User: I have a minibinder designed against CutA, a divalent-cation tolerance protein from Ferrimicrobium.

Target: METHYCSEAFELITTTDDQVTSQRISDQLVQSRRTPCVKIYPGCLSRYFWNGSWHEAAEYVIVTLALAPDLEQLTAIIKSVHNYTNPEIVARQLKILSSDYADWIQATIVELGVDEHHD

Starting binder: GEFDFISPEDRRLLARAVRLVARYLRERGYDAGYFSFRVIARLAQRLLEKSKDLSPEEKERALELFIRYAKEVYEERERERRAEQ

In silico complex, binder last:
């Protein structure tokens, strides 16, 4: 048996070099009511190969939790406010080792969605 | 089973709760089997609280019936999973 308590849970990750954009992304993710939390990590130094050469940038890393069915919508939200034309937006599947934590993720996302749901 | 002899009113209330939950999950693309019993029970509670077509007494009864129903479903799933091992 797998030890995963929530196989549909992911970390969704994006990066930007602009502080205002990082705040806008965080605000939109919070307002989406599709995630229980958002973290912004300042002070990332990125080195990447693009257009024939290596580049360097100081970036913010934004990390949020999501269920798999919501990844497409959350990605679209991030793209809508991102300052890059082709931003890094990736997801990592989580091995959640606490049943209470897995339940918290699920219950919070479900509850946030109920507030938007109109019968 | 336990639900073979419930009243017509109780059957209606249970069906309403089941439909609220099923509709919510379908609209979101969620599979009901994906969630733990506690999460499904919480979802039912919140959806019933927002319902405008049930009295407070009906909401309380519907939730009680739904919890019993969902518990039976989850216990049956547990028995099936153990039988596969």
């Amino acid at each position: 048996m797998e030890t995963h308590y929530c196989s549909e849970a992911f970390e969704l990750i994006t990066t930007t070099d602009d502080q205002v954009t990082s705040q806008r992304i965080s605000d939109q993710l919070v307002q989406s009511r599709r995630t229980p939390c958002v973290k912004i990590y300042p002070g990332c130094l990125s080195r990447y190969f693009w257009n024939g050469s290596w580049h360097e940038a100081a970036e913010y890393v934004i990390v949020t939790l999501a269920l798999a069915p919501d990844l497409e919508q959350l990605t679209a939200i991030i793209k809508s406010v991102h300052n890059y034309t082709n931003p890094e937006i990736v997801a990592r599947q989580l091995k959640i080792l606490s049943s209470d934590y897995a339940d918290w993720i699920q219950a919070t996302i479900v509850e946030l969605g109920v507030d938007e749901h109109h019968d | 089973g336990e639900f073979d002899f419930i009243s017509p009113e109780d059957r209606r209330l249970l069906a309403r709760a089941v439909r609220l939950v099923a509709r919510y999950l379908r609209e979101r693309g969620y599979d009901a089997g994906y969630f733990s019993f506690r999460v499904i029970a919480r979802l039912a509670q919140r959806l019933l609280e927002k319902s405008k077509d049930l009295s407070p007494e009906e909401k309380e009864r519907a939730l009680e019936l739904f919890i019993r129903y969902a518990k039976e479903v989850y216990e049956e799933r547990e028995r099936e999973r153990r039988a596969e091992q």

How does it sit?

Reply: Two binder helices and their connecting loop lie against the target helix running from Asp103 to Asp115. The binder's Tyr24, Phe35, Val39, Leu43 and Leu47 cover Gln106, Ala107, Val110 and Val114, while its Arg38, Arg42 and Arg46 pair with acidic side chains. All structures here, and all gains or losses in binding, are computed rather than measured.

User: The first round is Q85Y, at the binder's tip, which has no lasting target contact. My colleague expects weaker binding. Is that so?

Reply: No, predicted binding is comparable. Tyr85 also stays clear of the target, and the starting design remains the current lead.

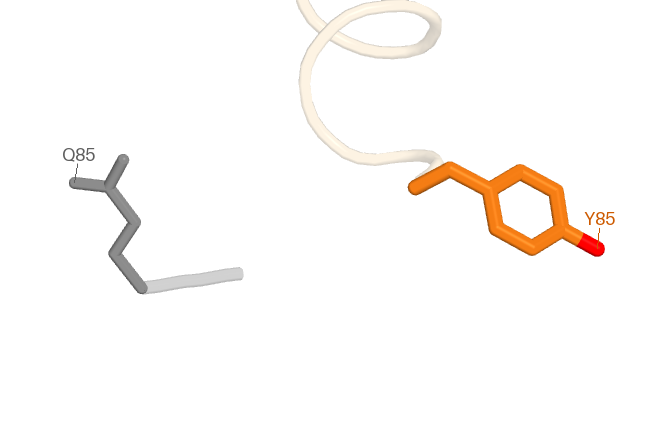
Q85Y, with no target residue near enough to draw; close-ups show old side chains gray, new ones orange and target residues blue. The close-ups each come from a single predicted structure, whose polar contacts are dashed; a bond that most other predictions lack is treated as absent in the text.

User: Binder Arg16 grazes the target's Asp119. Does R16K bind more tightly?

Reply: No, modelled binding is essentially unchanged. Lys16 loses that contact, which probably mattered little.

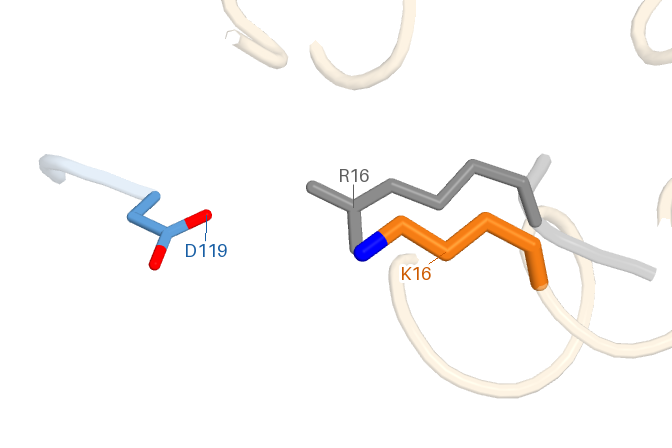
R16K with target Asp119.

User: In Y34L/R81G, Tyr34 rests on target Glu8 and hydrogen-bonds through its backbone to Gln106, while Arg81 is off the interface. Does this enhance binding?

Reply: No, the prediction is unaltered. Leu34 keeps both contacts and Gly81 makes none, so the ring at 34 seems dispensable.

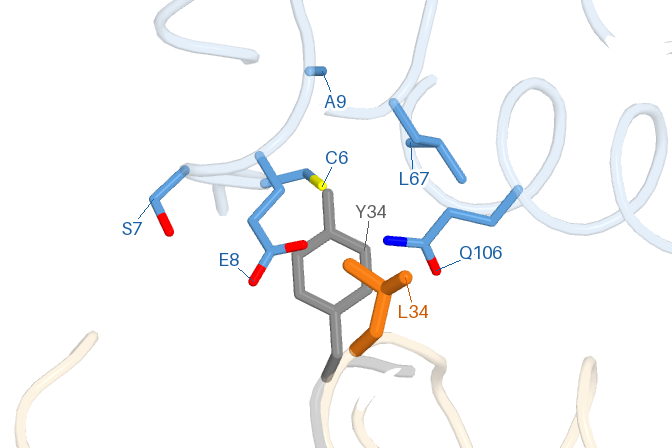
Y34L with target Glu8 and Gln106.

User: R28N/Y34N/F35Y also replaces Arg28, which meets target Arg34, Gly113 and Glu116, and Phe35, which lies against Leu67, Gln106 and Val110. Is it weaker?

Reply: No, computed binding is similar. Asn28 gives up the Glu116 salt bridge but also a like-charge pairing with target Arg34. Asn34 and Tyr35 hydrogen-bond to Glu8, while Tyr35 leaves Leu67 and Val110. Gains and losses may cancel.

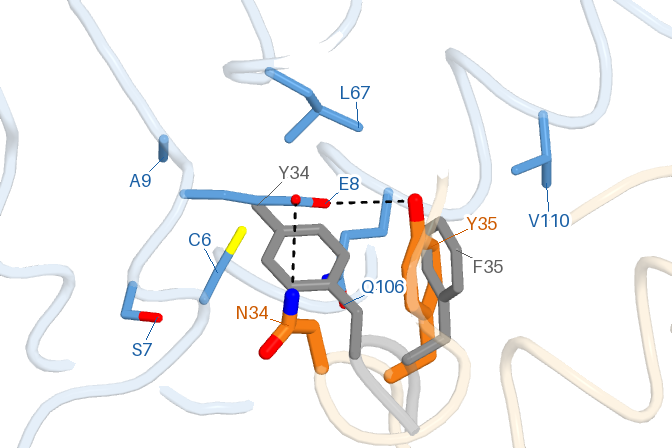
Y34N/F35Y with target Glu8, Leu67, Gln106 and Val110.

User: F35K/R46Q changes that phenylalanine and Arg46, which forms salt bridges with target Glu111 and Asp115. Is binding tighter?

Reply: No, it is predicted to be weaker. Lys35 has no lasting contact, and Gln46 still touches Glu111 and Val114 but lacks both bridges. Either loss could be responsible.

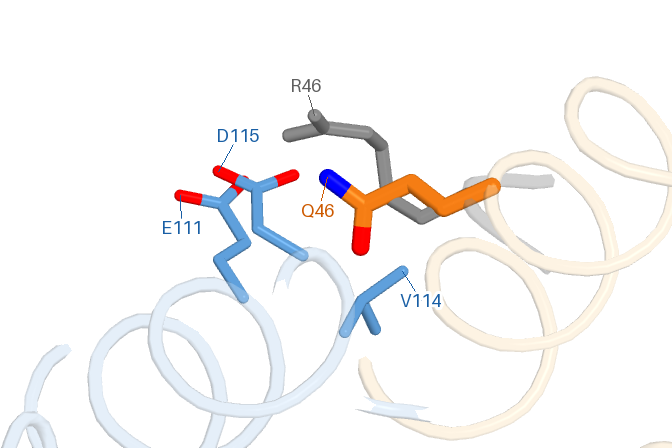
R46Q with target Glu111, Val114 and Asp115.

User: G33R/Y34E alters Gly33, which is free of the target, and the tyrosine on target Glu8. Does it enhance binding?

Reply: Yes, predicted binding improves, making this the current lead. Arg33 finds no steady partner. Glu34 keeps the earlier contacts and adds a hydrogen bond to target Ser7. That bond may outweigh repulsion from Glu8, though neither edit is tested alone.

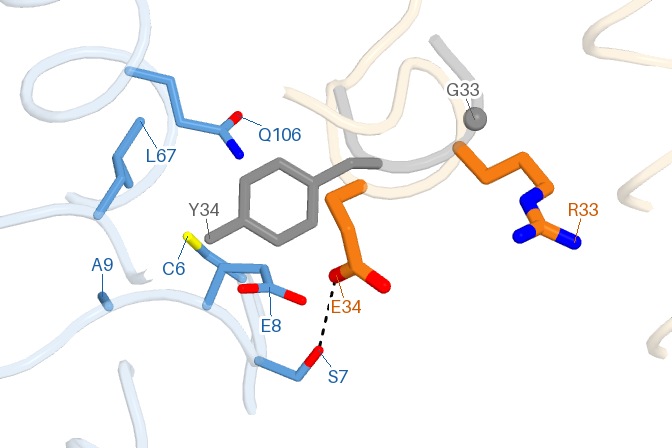
G33R/Y34E with target Ser7, Glu8 and Gln106.

User: Next is Y24N/V39M/K50E. Tyr24 hydrogen-bonds to the backbone of target Val110 and Val114, Val39 sits on Asp103, Gln106 and Ala107, and Lys50 touches Val114. Is it weaker?

Reply: Yes, far weaker by prediction, with no reliable placement of the binder. Losing the ring, crowding position 39 or adding negative charge near an acidic surface could each contribute.

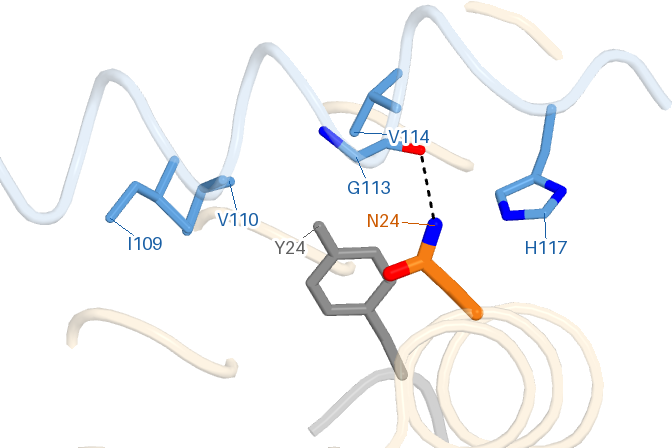
Y24N with target Val110, Gly113, Val114 and His117.

User: Y24I/Y30R replaces the same tyrosine and Tyr30, which covers target Leu67, Pro69 and Val110 and hydrogen-bonds to Asp70. Is it tighter?

Reply: No, modelled binding is much weaker, and the pose is too uncertain to read contacts from. Removing both rings plausibly strips too much packing from around Val110.

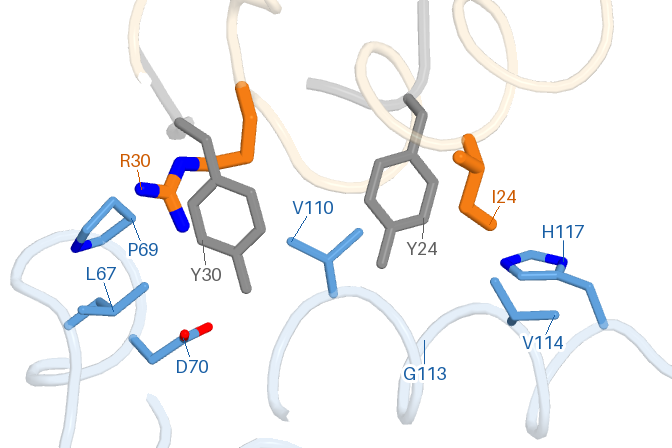
Y24I/Y30R with target Pro69, Asp70, Val110 and Val114.

User: F35H/R38E/K52E changes Phe35, Arg38, which pairs with target Asp100 and Asp103, and Lys52, which brushes Asp119. Does it help?

Reply: No, predicted binding drops sharply. His35 hydrogen-bonds to Gln106 but leaves Leu67 and Val110, and Glu52 touches nothing steadily. Glu38 sits by Asp103, which the binder's Ser36 and Val39 no longer reach. Repulsion and lost packing probably combine.

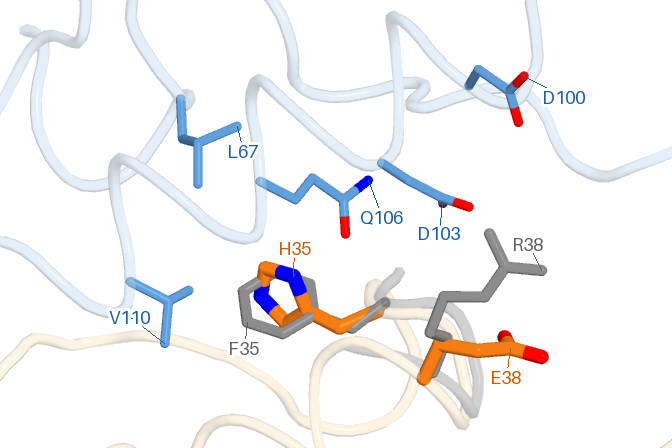
F35H/R38E with target Leu67, Asp100, Asp103 and Val110.

User: R38Y alone replaces the arginine bridging those two aspartates. Is it weaker, as my colleague thinks?

Reply: No, it is computed to bind more strongly and becomes the current lead. Tyr38 lies against Asp103, although both bridges and a few contacts elsewhere disappear. Exposed salt bridges often yield little in water, so a ring covering this surface may be worth more.

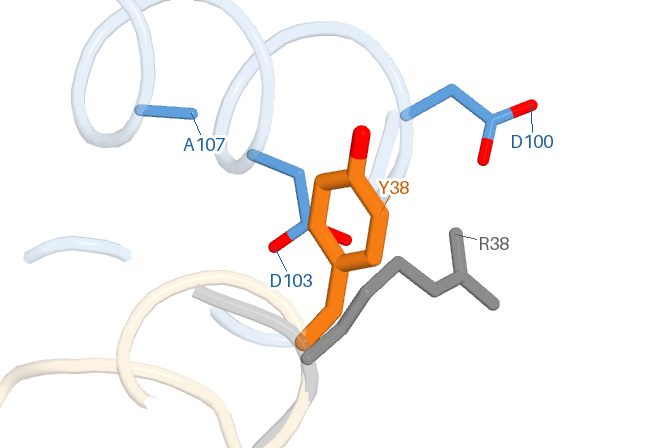
R38Y with target Asp100, Asp103 and Ala107.

User: V39A/A41S/A70L trims the valine on target Asp103, Gln106 and Ala107 and changes two alanines outside the interface. Is it tighter?

Reply: Yes, it is predicted to be tighter and is now the current lead. Ala39 keeps Gln106 and Ala107, while Ser41 and Leu70 stay off the target. The binder's Ser36 gains hydrogen bonds to Gln106, and Tyr38 reaches Ala107. The smaller side chain may let the helices settle closer, but its share cannot be separated.

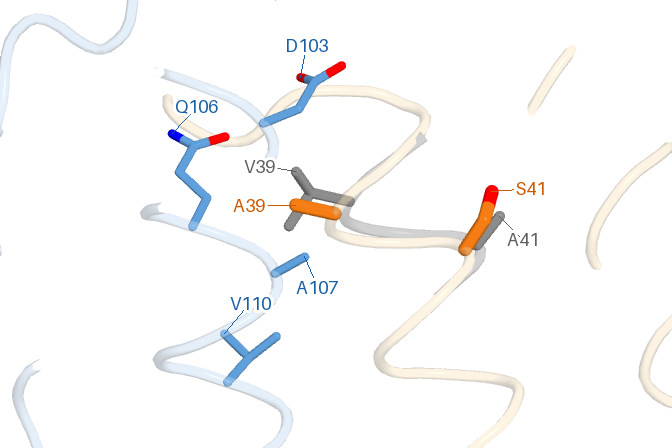
V39A/A41S with target Asp103, Gln106 and Ala107.

User: In R42Q/L47A, Arg42 lies on target Ala107 and pairs with Glu111, and Leu47 covers Val114. Does binding improve?

Reply: No, it falls steeply in the prediction, leaving no trustworthy pose. Glutamine lacks the charge and alanine the nonpolar reach, and either may matter.

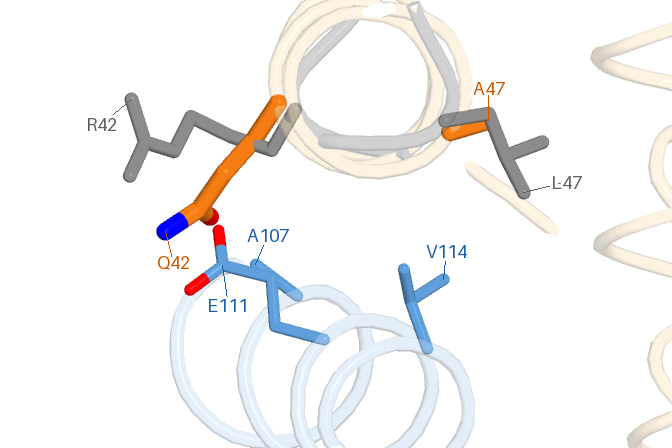
R42Q/L47A laid onto the earlier pose, with target Ala107, Glu111 and Val114.

User: F35L alone replaces the ring on target Leu67, Gln106 and Val110. Is it weaker?

Reply: Yes, modelled binding is weaker. Leu35 keeps Gln106 and Val110 but misses Leu67, and extra hydrogen bonds from binder Tyr24 do not compensate. The ring's span seems to matter beyond its hydrophobicity.

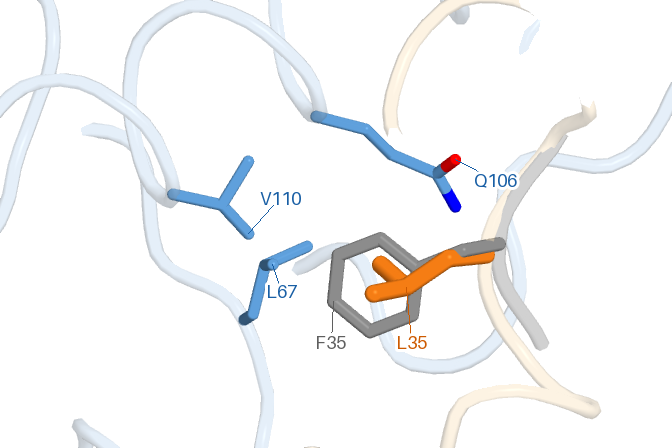
F35L with target Leu67, Gln106 and Val110.

User: Tyr24 now touches target Val110, Gly113 and Val114. Does Y24K bind more tightly?

Reply: No, predicted binding is essentially unchanged, so the current lead stays. Lys24 rests on Gly113 and hydrogen-bonds to its backbone, while binder Tyr30 picks up Ile109. A long side chain with a donor can apparently substitute, so the earlier losses cannot simply be blamed on this ring.

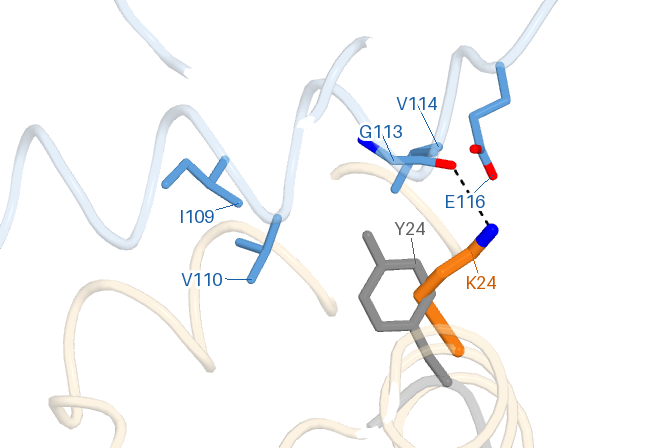
Y24K with target Val110, Gly113 and Val114.

User: Y30E/F35Y/K50E changes Tyr30 on target Pro69, Asp70 and Val110, Phe35 on Leu67, and Lys50 on Val114. Does it enhance binding?

Reply: No, computed binding is greatly reduced, and no dependable pose emerges. Glu30 would put a negative charge near Asp70, and Glu50 another near the target's acidic tail, so repulsion is a plausible cause.

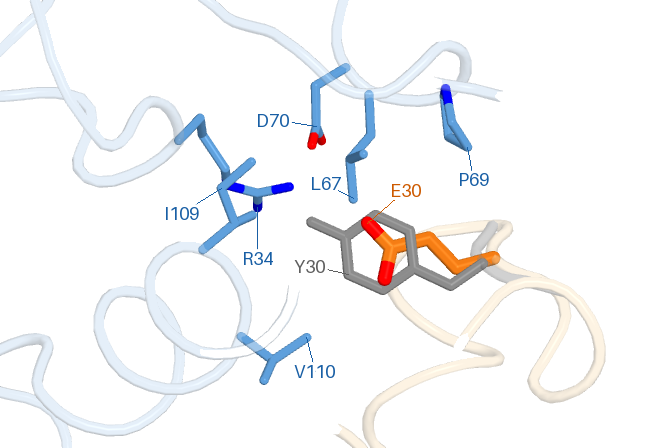
Y30E laid onto the earlier pose, with target Pro69, Asp70 and Val110.

User: E34S/F35L/K52H alters Glu34, bonded to target Ser7, along with Phe35 and the lysine skimming Asp119. Is it weaker?

Reply: Yes, it is predicted to be weaker. Ser34 loses the Ser7 bond, Leu35 touches only Gln106, and His52 has no steady partner. F35L is unfavorable alone, so it may be enough to explain this.

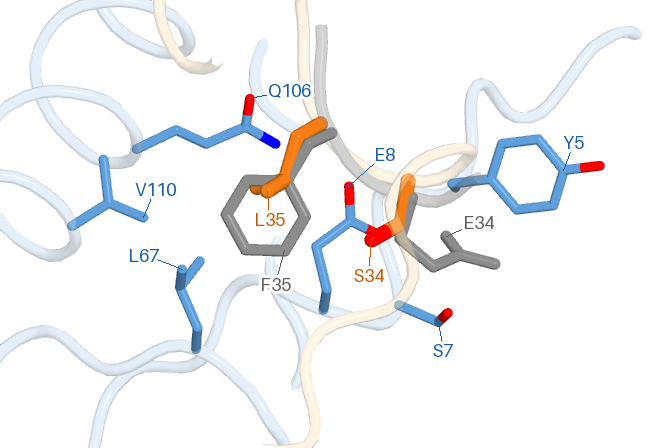
E34S/F35L with target Ser7, Glu8, Leu67 and Gln106.

User: F35Y/K50R adds a hydroxyl to the ring on target Leu67, Gln106 and Val110 and replaces the lysine on Val114. Is it tighter?

Reply: No, modelled binding is far weaker. Tyr35 keeps all three contacts, and Arg50 keeps Val114 and adds a hydrogen bond to the backbone of His117. The contacts do not explain the drop, and Tyr35 was tolerated in an earlier combination.

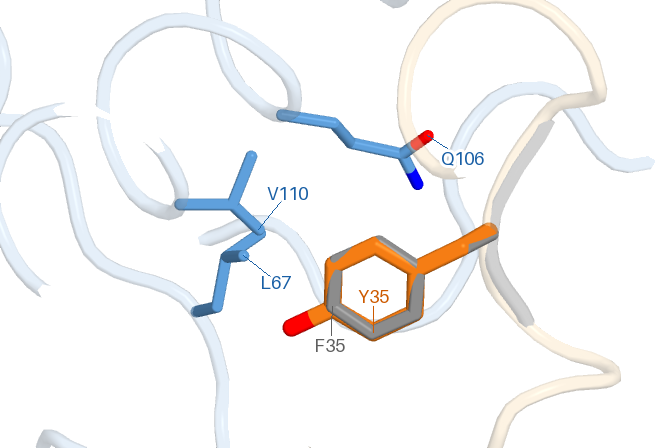
F35Y with target Leu67, Gln106 and Val110.

User: Which design comes out best?

Reply: The one carrying G33R/Y34E, R38Y and V39A/A41S/A70L. Its interface is confidently modelled, and it is predicted to bind far better than the start.

Final binder: GEFDFISPEDRRLLARAVRLVARYLRERGYDAREFSFYAISRLAQRLLEKSKDLSPEEKERALELFIRYLKEVYEERERERRAEQ

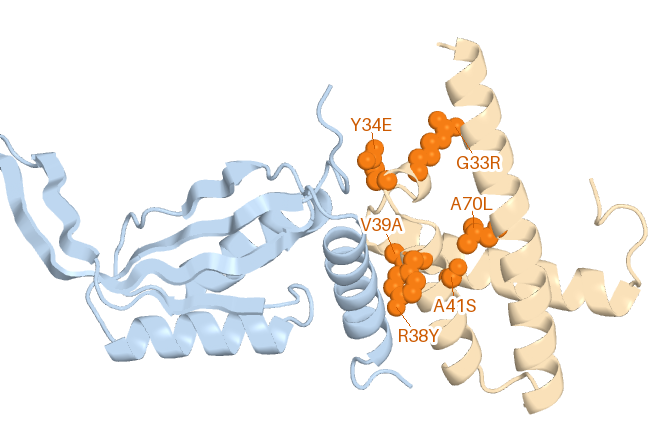
The final complex, target pale blue and binder pale orange, with changed side chains as orange spheres.

User: What does this target want from a binder?

Reply: The predictions favor nonpolar cover around target Leu67, Pro69, Val110 and Val114, supplied by the binder's Tyr30, Phe35, Leu43 and Leu47. Position 35 prefers phenylalanine to leucine, while 24 accepts tyrosine or lysine, both able to hydrogen-bond to the target backbone. Along target Asp103 to Ala107, tyrosine is favored over arginine at binder position 38, and the best design pairs it with a small Ala39 and a hydrogen-bonding Ser36. Binder position 34 is permissive, with glutamate reaching target Ser7.

The predictions also favor keeping binder Arg42 and Arg46 opposite Glu111 and Asp115, and Lys50 on Val114, though these are only tested in combinations. On similarly mixed evidence, avoid glutamate at binder positions 30, 38 and 50, lysine or histidine at 35, and removing several packing side chains at once.